Interviewer: The target is an FAD-binding FR-type domain-containing protein from Actinomycetes. Its sequence: MPLAAVPEELLHAVVARERVTPVITELTLEPLGATLEYLPGQYVLVCDEDYRVPVRSYSLASAPEPGGRLTLLVTRVEGGATSVWLADEVSTGDRVLVSGPYGTFVANTEAGRPVLCLAGGSGLAPVRALAQDAVRRGVPDPFTVFFSGRTEQDLIDQETFRDWGREHPRFRYLRTLTGAAGPAPLGRVGTVLPELVDDLSEHEIFIAGAPGFVAAGVRVARDLGCRPGRLHTEEFYAEPQPWGTEMSGE
The starting design is a nanobody: QVQLVESGGGLVQPGGSLRLSCAASGFNLIMYTMGWFRQDPGKEREFVAALRPLGDKTAYADSVKGRFTISRDNAKNTLYLQMNNPKPEDTAVYYCARAEVGKNWEELEEYNYWGQGTQVTVSS

The two are predicted to dock like this:
């Protein structure tokens, strides 16, 4: 049995809550004591102090900040008690338990490889954290964010990514929209990405989104020559019942 | 589908030790309150130990405190009950259980998924 440090249970307070798409809420949490130390791309477990809502995982949507504030992107899932609580019910000052960090969706910043991130929906969270960290470091290697949304209003932070592209020659922001009638879950990223990138054999690859998006991203990345040991994935999906239906739009 | 499968039960001598396992499938056990309960024939299940997901907080029934230890192996998605220095009164069927929510983690009613149990017999 491996010995691992037990993630601490850290109390935070809500300091901001903002609907950033029709279904995604950005939540900012301030530590009430010790701060969480984490690497960009990691995730945490979250619930209320009384375990009234189920424990759920959320990727941290920003690189570590002075003062220890944490940012979450919460997709509101109908029938999902925790996502409804965080998206609709919390107020400034409400307390949230956080435990972590977890996950291996982290960049090897010493390797010097170009990075490609594919994000769909709230899968943007760990990708945004990785991108913010790369920008903080001056984008020493090519860094590309490919963000897929259903419609224009689903694309969070577009001006920020575009500004980073203007400020840093090695940073690219690419996007696709899938909301026209007919695109398969694979079709938009699978069609668009090969037209923009022709070889991924040198890249570190990060793919985060709904299971169908991740599967499509993995397939196209492999078709473009990515190495399996440099391919990182995280799936984001509605919590399996007992509380209600799967996340709409899948 | 959610499944909890207990194993490791059997006959043990007083003062010995035994480790029970509960293999979980269909969910990640680190996200749920997990518990061990035990049952004598004709009685209700009684609380033995529980483990909260955040901060690895534990609780124990007074009758087992200091002798039993609840733990988990996240890589194997398995919950354990280490039974040191068992006594004849620890003889029972032991059940692994999962609660999704609930403040009262020592209460039987908070747990909504159960394994089939494993028999532990402490010889006299």
């Amino acid at each position: 049995m491996p010995l691992a440090a037990v993630p601490e249970e850290l109390l935070h307070a809500v300091v901001a809550r903002e609907r950033v798409t029709p279904v995604i809420t950005e939540l900012t949490l301030e530590p009430l004591g010790a701060t969480l130390e984490y690497l960009p791309g990691q995730y945490v477990l979250v619930c209320d102090e009384d375990y009234r809502v189920p424990v759920r995982s959320y990727s941290l949507a920003s690189a570590p900040e002075p003062g220890g504030r944490l940012t979450l992107l919460v997709t509101r899932v109908e029938g999902g008690a925790t996502s409804v609580w965080l998206a609709d019910e919390v107020s400034t000052g409400d307390r949230v338990l956080v435990s972590g960090p977890y996950g291996t969706f982290v960049a090897n910043t010493e390797a010097g490889r170009p990075v490609l991130c594919l994000a769909g929906g709230s899968g943007l969270a760990p990708v945004r954290a990785l991108a913010q960290d790369a920008v903080r470091r001056g984008v020493p290697d090519p860094f590309t964010v490919f963000f897929s949304g259903r419609t224009e209003q689903d694309l969070i932070d577009q001006e920020t990514f575009r500004d980073w592209g203007r400020e840093h020659p090695r940073f690219r922001y690419l996007r696709t929209l899938t909301g026209a009638a007919g695109p398969a879950p694979l079709g938009r990223v699978g069609t668009v990405l090969p037209e923009l990138v022709d070889d991924l054999s040198e890249h570190e690859i990060f793919i985060a989104g709904a299971p169908g998006f991740v599967a499509a991203g993995v397939r196209v990345a492999r078709d473009l020559g990515c190495r399996p040991g440099r391919l990182h994935t995280e799936e984001f999906y509605a919590e399996p019942q007992p509380w209600g239906t799967e996340m709409s739009g899948e | 589908q959610v499944q909890l499968v207990e194993s490791g039960g059997g006959l043990v001598q007083p003062g010995g030790s035994l480790r029970l396992s509960c293999a979980a499938s269909g969910f990640n056990l680190i996200m749920y309150t997990m518990g061990w309960f035990r049952q004598d024939p004709g009685k209700e299940r009684e609380f033995v130990a529980a483990l909260r997901p955040l901060g690895d907080k534990t609780a124990y029934a007074d009758s087992v405190k200091g002798r039993f230890t609840i733990s988990r192996d996240n890589a194997k998605n398995t919950l354990y009950l280490q039974m040191n220095n068992p006594k004849p009164e620890d003889t029972a069927v032991y059940y692994c259980a999962r609660a999704e929510v609930g403040k009262n983690w020592e209460e039987l009613e908070e747990y909504n998924y159960w394994g089939q149990g494993t028999q532990v017999t402490v010889s006299s």
Every structure discussed here is computed, not measured, and so is every call on whether a change raises, lowers or preserves binding.
Let's take the first design: M31P, L54I and K103D together. Is that set likely to be harmful to binding?

Designer: Numbering each chain sequentially, M31 in CDR1 rests on the target's L45, V55 and R56. L54 in CDR2 reaches into a largely greasy patch: C47, Y51, V55, L97, V98 and S99, with E9 at its edge. K103 in CDR3 lies against D50. The prediction is yes, likely harmful, and by a large margin. The model no longer settles on a reliable placement, so there are no new contacts to read. Proline is shorter and stiffer than methionine, which may cost contact at 31, but three mutations arrive together and none can be blamed alone. The baseline stays as it was.

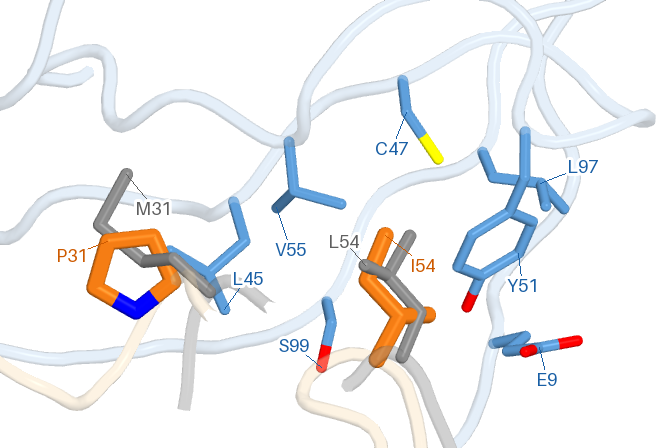
Close-up of M31P and L54I near the target's E9, L45, C47, Y51, V55, L97 and S99, with old side chains gray, new ones orange and target residues blue. In every panel, a dashed line is a polar contact in that particular model; a bond that most other predictions lack is treated as absent in the text.

Interviewer: Next, I30F, M31L and D56A. Does the binder now hold the target more or less avidly?

Designer: I30, in CDR1, packs against the target's Y102, and M31 has the contacts I just gave. D56, in CDR2, has no steady contact. Apparently neither; predicted binding looks unchanged. The binder shifts in the model: F30 and L31 both lean on L45, and K103 gains a backbone hydrogen bond with Y51, while L54 gives up C47, L97 and V98. The two CDR1 swaps keep nonpolar side chains against a nonpolar surface, which may be why they are tolerated. The baseline doesn't change.

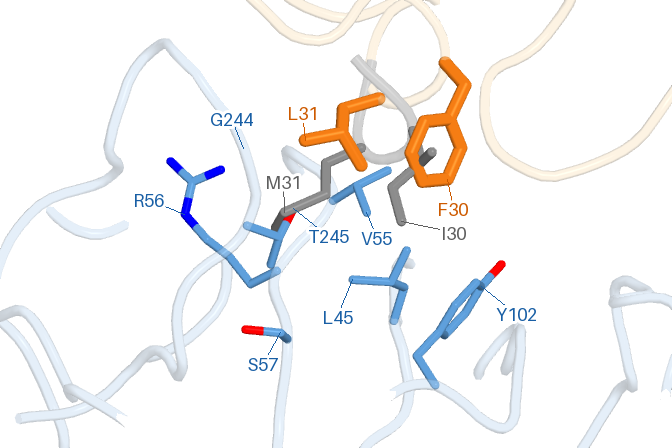
Close-up of I30F and M31L with the target's L45, V55, R56, S57, Y102, G244 and T245.

Interviewer: Then I30L, R52N and E100L. Which describes that variant better, a stronger binder than the baseline or a weaker one?

Designer: I30 touches Y102, the binder's own R52 lies on the target's Y51, and E100 in CDR3 touches P54 and forms a salt bridge with the target's R56. A weaker one, the predictions say, and much weaker. No dependable placement emerges. Leucine has no charge to offer R56, so losing that salt bridge may contribute, though the trio can't be untangled. We stay with the starting design.

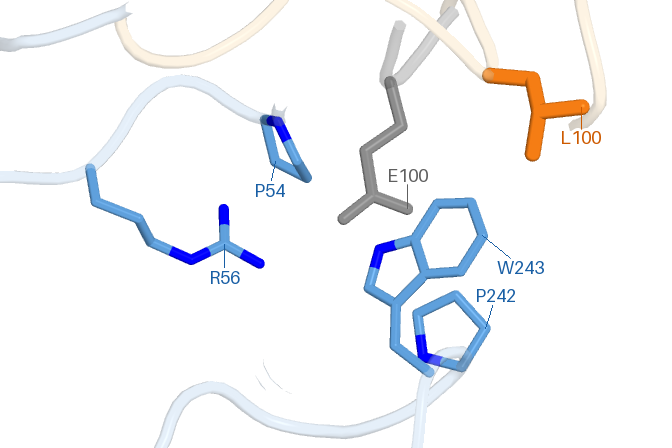
Close-up of E100L, laid onto the earlier design's pose, with the target's P54, R56, P242 and W243.

Interviewer: A single mutation now, T33R. What does it do to the strength of the complex?

Designer: T33 is in CDR1 and makes no steady contact with the target. The mutation is predicted to weaken the complex, plainly but not drastically. R33 doesn't touch the target either, yet the binder shifts. The salt bridge to the target's E9 passes from K57 to the binder's R52, and L54 loses V98. A bulky, charged arginine may disturb its surroundings, an indirect effect. It isn't kept.

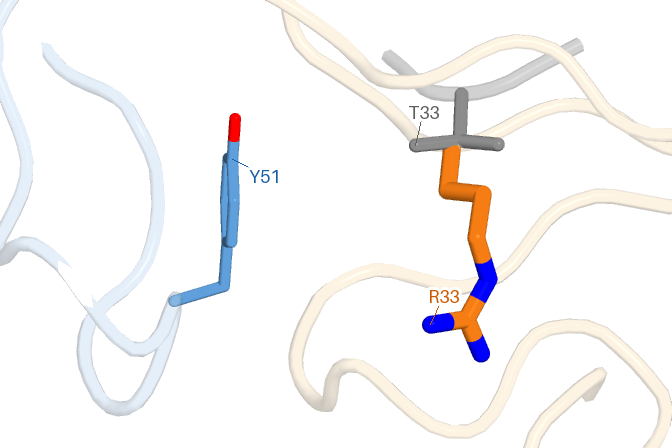
Close-up of T33R with the target's Y51.

Interviewer: And P53E, also alone. Is it an upgrade over the baseline for binding?

Designer: P53 sits in CDR2, packed on the target's Y51 and V55. No, it's a downgrade by prediction, and a large one. The model finds no trustworthy placement. The likely reason is that glutamate puts a charge where a compact nonpolar side chain had been resting on nonpolar neighbors. P53 remains in the baseline.

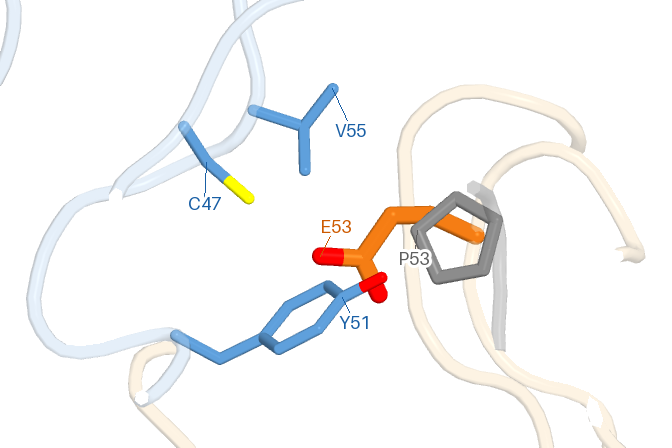
Close-up of P53E, laid onto the earlier design's pose, with the target's C47, Y51 and V55.

Interviewer: What about K103D by itself? Is it likely to be harmful?

Designer: K103 packs on the target's D50. No, likely beneficial, and the predicted gain is large. D103 forms a backbone hydrogen bond with Y51 and packs on the target's R52. The binder shifts: K57 adds contact and a hydrogen bond to Y51, while M31 lets go of R56 and L54 of C47 and L97. An acidic side chain beside a basic one is a plausible reason. It also suggests that the first design failed through M31P, L54I or both. K103D joins the baseline.

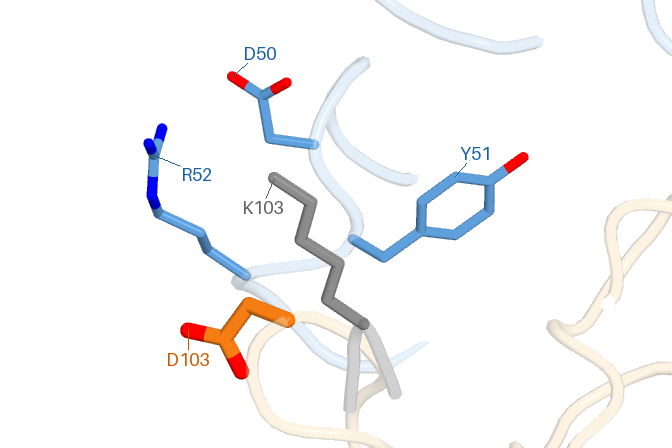
Close-up of K103D with the target's D50, Y51 and R52.

Interviewer: On that new baseline, G26F, R52I and G55R. More avid or less?

Designer: G26, in CDR1, only grazes the target's P242 and W243. The binder's R52 packs on Y51, and G55, in CDR2, lightly meets E9. Less avidly, it seems, and the predicted loss is large. The placement becomes unreliable. Two glycines give way to much bigger side chains, so crowding is a fair guess, but the design can't say which mutation matters most. None is carried forward.

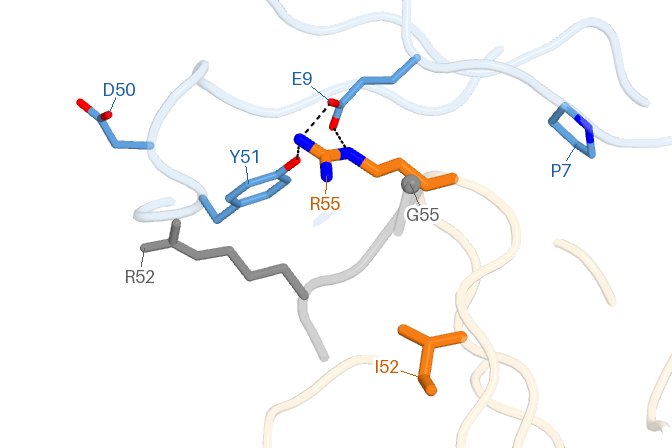
Close-up of R52I and G55R with the target's P7, E9, D50 and Y51.

Interviewer: N28P alone, then. A stronger binder than the baseline, or a weaker one?

Designer: N28, in CDR1, brushes P242 and W243. A weaker one, according to the prediction, by a clear step. Yet P28 packs more firmly on W243, so the contacts don't explain the loss. The baseline keeps N28.

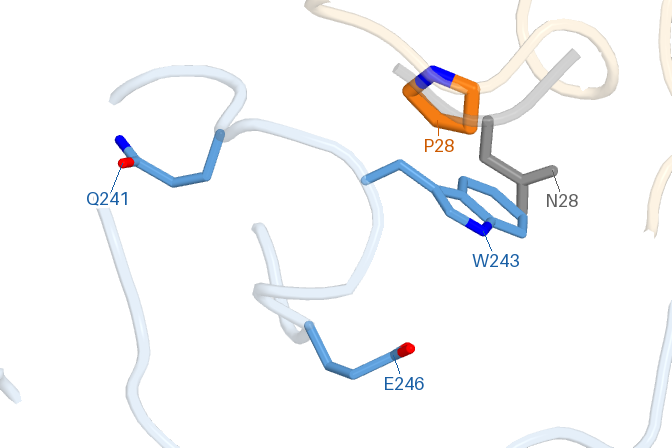
Close-up of N28P with the target's Q241, W243 and E246.

Interviewer: Now M31V, P53K and G102Y. What do they do to the strength of the complex?

Designer: M31 touches L45 and V55, P53 packs on Y51 and V55, and G102, in CDR3, shares a backbone hydrogen bond with Y51. Together they are expected to weaken it severely, with no clear placement left. P53K again sets a charge against Y51 and V55, as P53E did, and that may be part of it. The other two could matter as well. Nothing is kept.

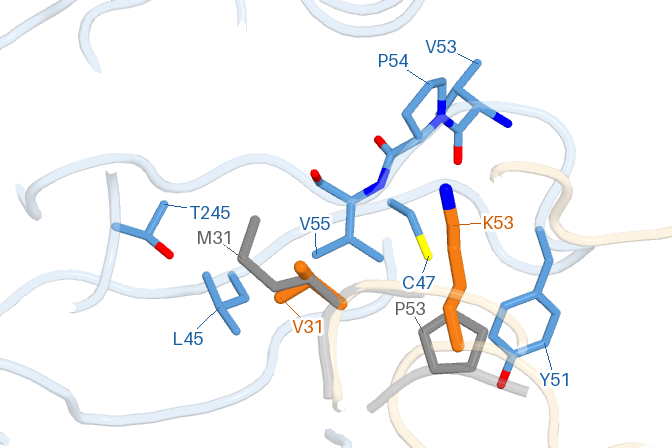
Close-up of M31V and P53K, laid onto the earlier design's pose, with the target's L45, C47, Y51, V53, P54, V55 and T245.

Interviewer: N28P comes back, this time with D56S and T58A. Is the set an upgrade?

Designer: N28 has its light touch on P242 and W243, while D56 and T58, both in CDR2, have no steady contact. Yes, it's a predicted upgrade, a clear one. P28 packs on W243 as before, and S56 and A58 still don't touch the target. Since N28P alone lost against this same baseline, the gain must depend on D56S, T58A or both, perhaps in combination with P28. The contacts don't show how. All three join the baseline.

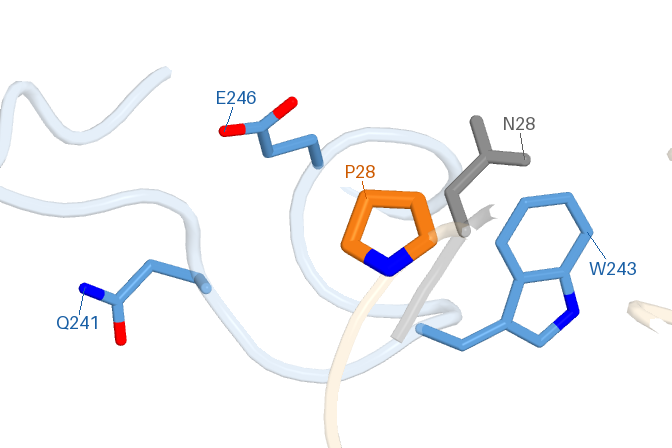
Close-up of N28P with the target's Q241, W243 and E246.

Interviewer: Next are G26D, L54V and D103K. Likely to be harmful?

Designer: G26 grazes P242. L54 packs on E9, L45, V55 and S99, and D103 has its backbone bond with Y51 and its contact with the target's R52. Yes, likely harmful, and strongly so. V54 keeps only V55 and S99, K103 puts a positive charge near the target's R52, and K57 comes off Y51, though I30 picks up Y102. The shorter side chain at 54 and the like charges at 103 both look costly, but their shares can't be separated. The baseline holds.

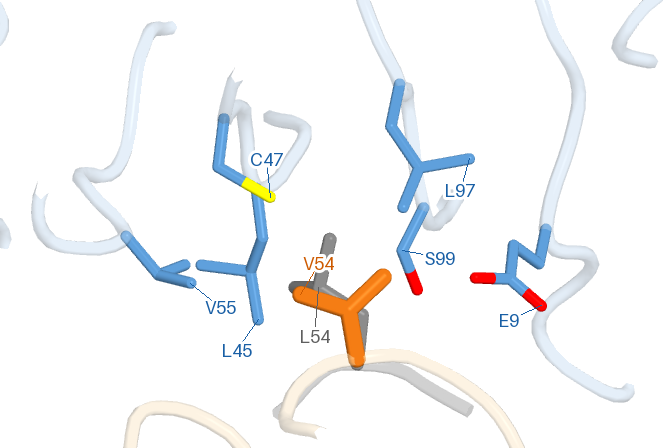
Close-up of L54V with the target's E9, L45, C47, V55, L97 and S99.

Interviewer: R52D, P53G and K57E together. More or less avid?

Designer: The binder's R52 and P53 both rest on Y51, with P53 also on V55. K57 pairs with E9 in a salt bridge and contacts and hydrogen-bonds to Y51. Less avidly, it seems, with a large predicted drop and no reliable placement. K57E would set a negative charge near the negative E9, a likely source of trouble, though not provably the only one. All three are dropped.

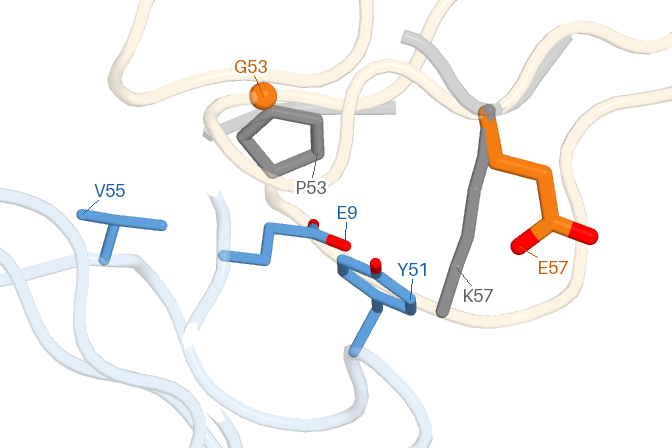
Close-up of P53G and K57E, laid onto the earlier design's pose, with the target's E9, Y51 and V55.

Interviewer: M31P and L54I again, now with E107S. Stronger than the baseline, or weaker?

Designer: M31 now touches L45, V55, R56 and P240, L54 has E9, L45, V55 and S99, and E107, in CDR3, has no steady contact. A weaker one, by a wide predicted margin, and again the placement is lost. This fits the earlier failure of the M31P and L54I pair, since both residues give up nonpolar contact. Which of them does more damage stays open. The baseline is unchanged.

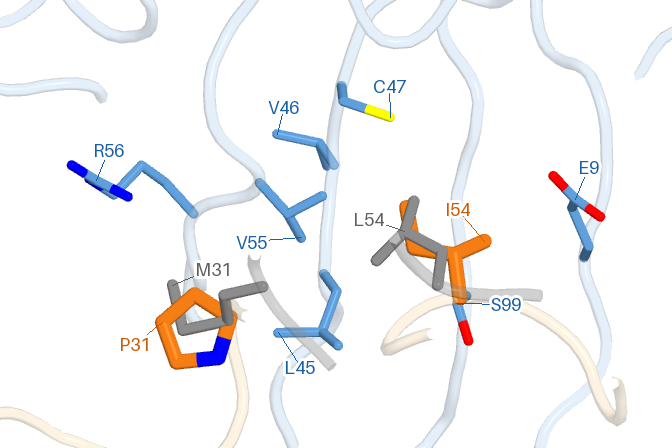
Close-up of M31P and L54I with the target's E9, L45, V46, C47, V55, R56 and S99.

Interviewer: And G55I on its own? What does it do to the strength of the complex?

Designer: G55 uses its backbone to hydrogen-bond to E9. The mutation weakens the complex badly, by prediction. I55 packs on E8 and E9, but the binder shifts and K57 loses both its salt bridge with E9 and its contacts with Y51. P28 and M31 pick up M247 instead. A bulky side chain probably doesn't fit where glycine did. G55 stays.

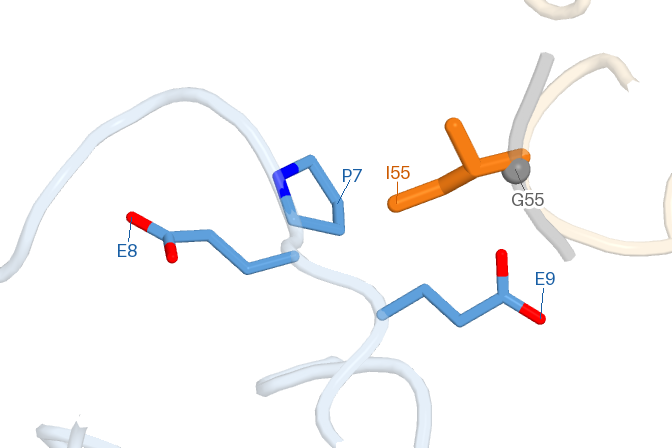
Close-up of G55I with the target's P7, E8 and E9.

Interviewer: G26S, I30T and Y32E. Is that an upgrade over the baseline?

Designer: All three are CDR1 residues with light contacts: G26 on P242, I30 on L45, S99 and Y102, and Y32 on P240. No, it's a downgrade, and the predicted loss is large. T30 keeps only a faint touch on L45, S26 and E32 have no steady contact, and the backbone bonds from G102 and D103 to Y51 disappear. Swapping nonpolar and aromatic side chains for polar or charged ones may loosen this edge, but no single mutation can be singled out.

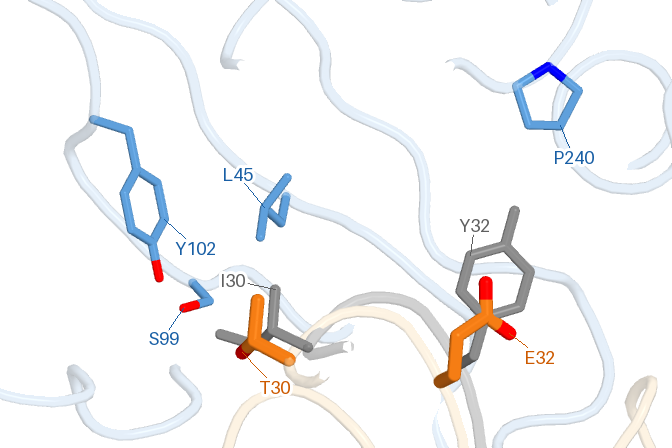
Close-up of I30T and Y32E with the target's L45, S99, Y102 and P240.

Interviewer: So which design comes out on top?

Designer: The one carrying K103D, N28P, D56S and T58A, predicted to bind far better than the start: QVQLVESGGGLVQPGGSLRLSCAASGFPLIMYTMGWFRQDPGKEREFVAALRPLGSKAAYADSVKGRFTISRDNAKNTLYLQMNNPKPEDTAVYYCARAEVGDNWEELEEYNYWGQGTQVTVSS

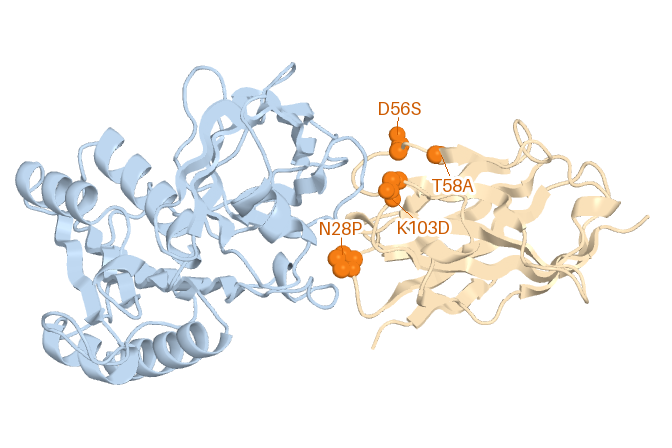
The whole complex, target pale blue and binder pale orange, with the side chains that differ from the starting design as orange spheres.

Interviewer: What does this target want from a binder?

Designer: The predictions favor a snug CDR2. Position 53 wants proline on Y51 and V55: glutamate alone fails there, and lysine and glycine fail in company. Position 55 wants glycine, since isoleucine alone is costly. Position 57 suits lysine, facing E9 and Y51. Position 54 seems to want leucine's full nonpolar reach, though isoleucine and valine were only tried alongside other mutations. The binder's R52 covers Y51, and its replacements also lost only in groups.

In CDR3, aspartate at 103 is the best-supported choice, beside the target's R52, and G102 adds a backbone bond to Y51. In CDR1, keep 31 nonpolar and long: leucine was tolerated in a group, while proline and valine appeared only in losing ones. Avoid arginine at 33. Treat proline at 28 as useful only with the changes at 56 and 58, for reasons the contacts don't reveal.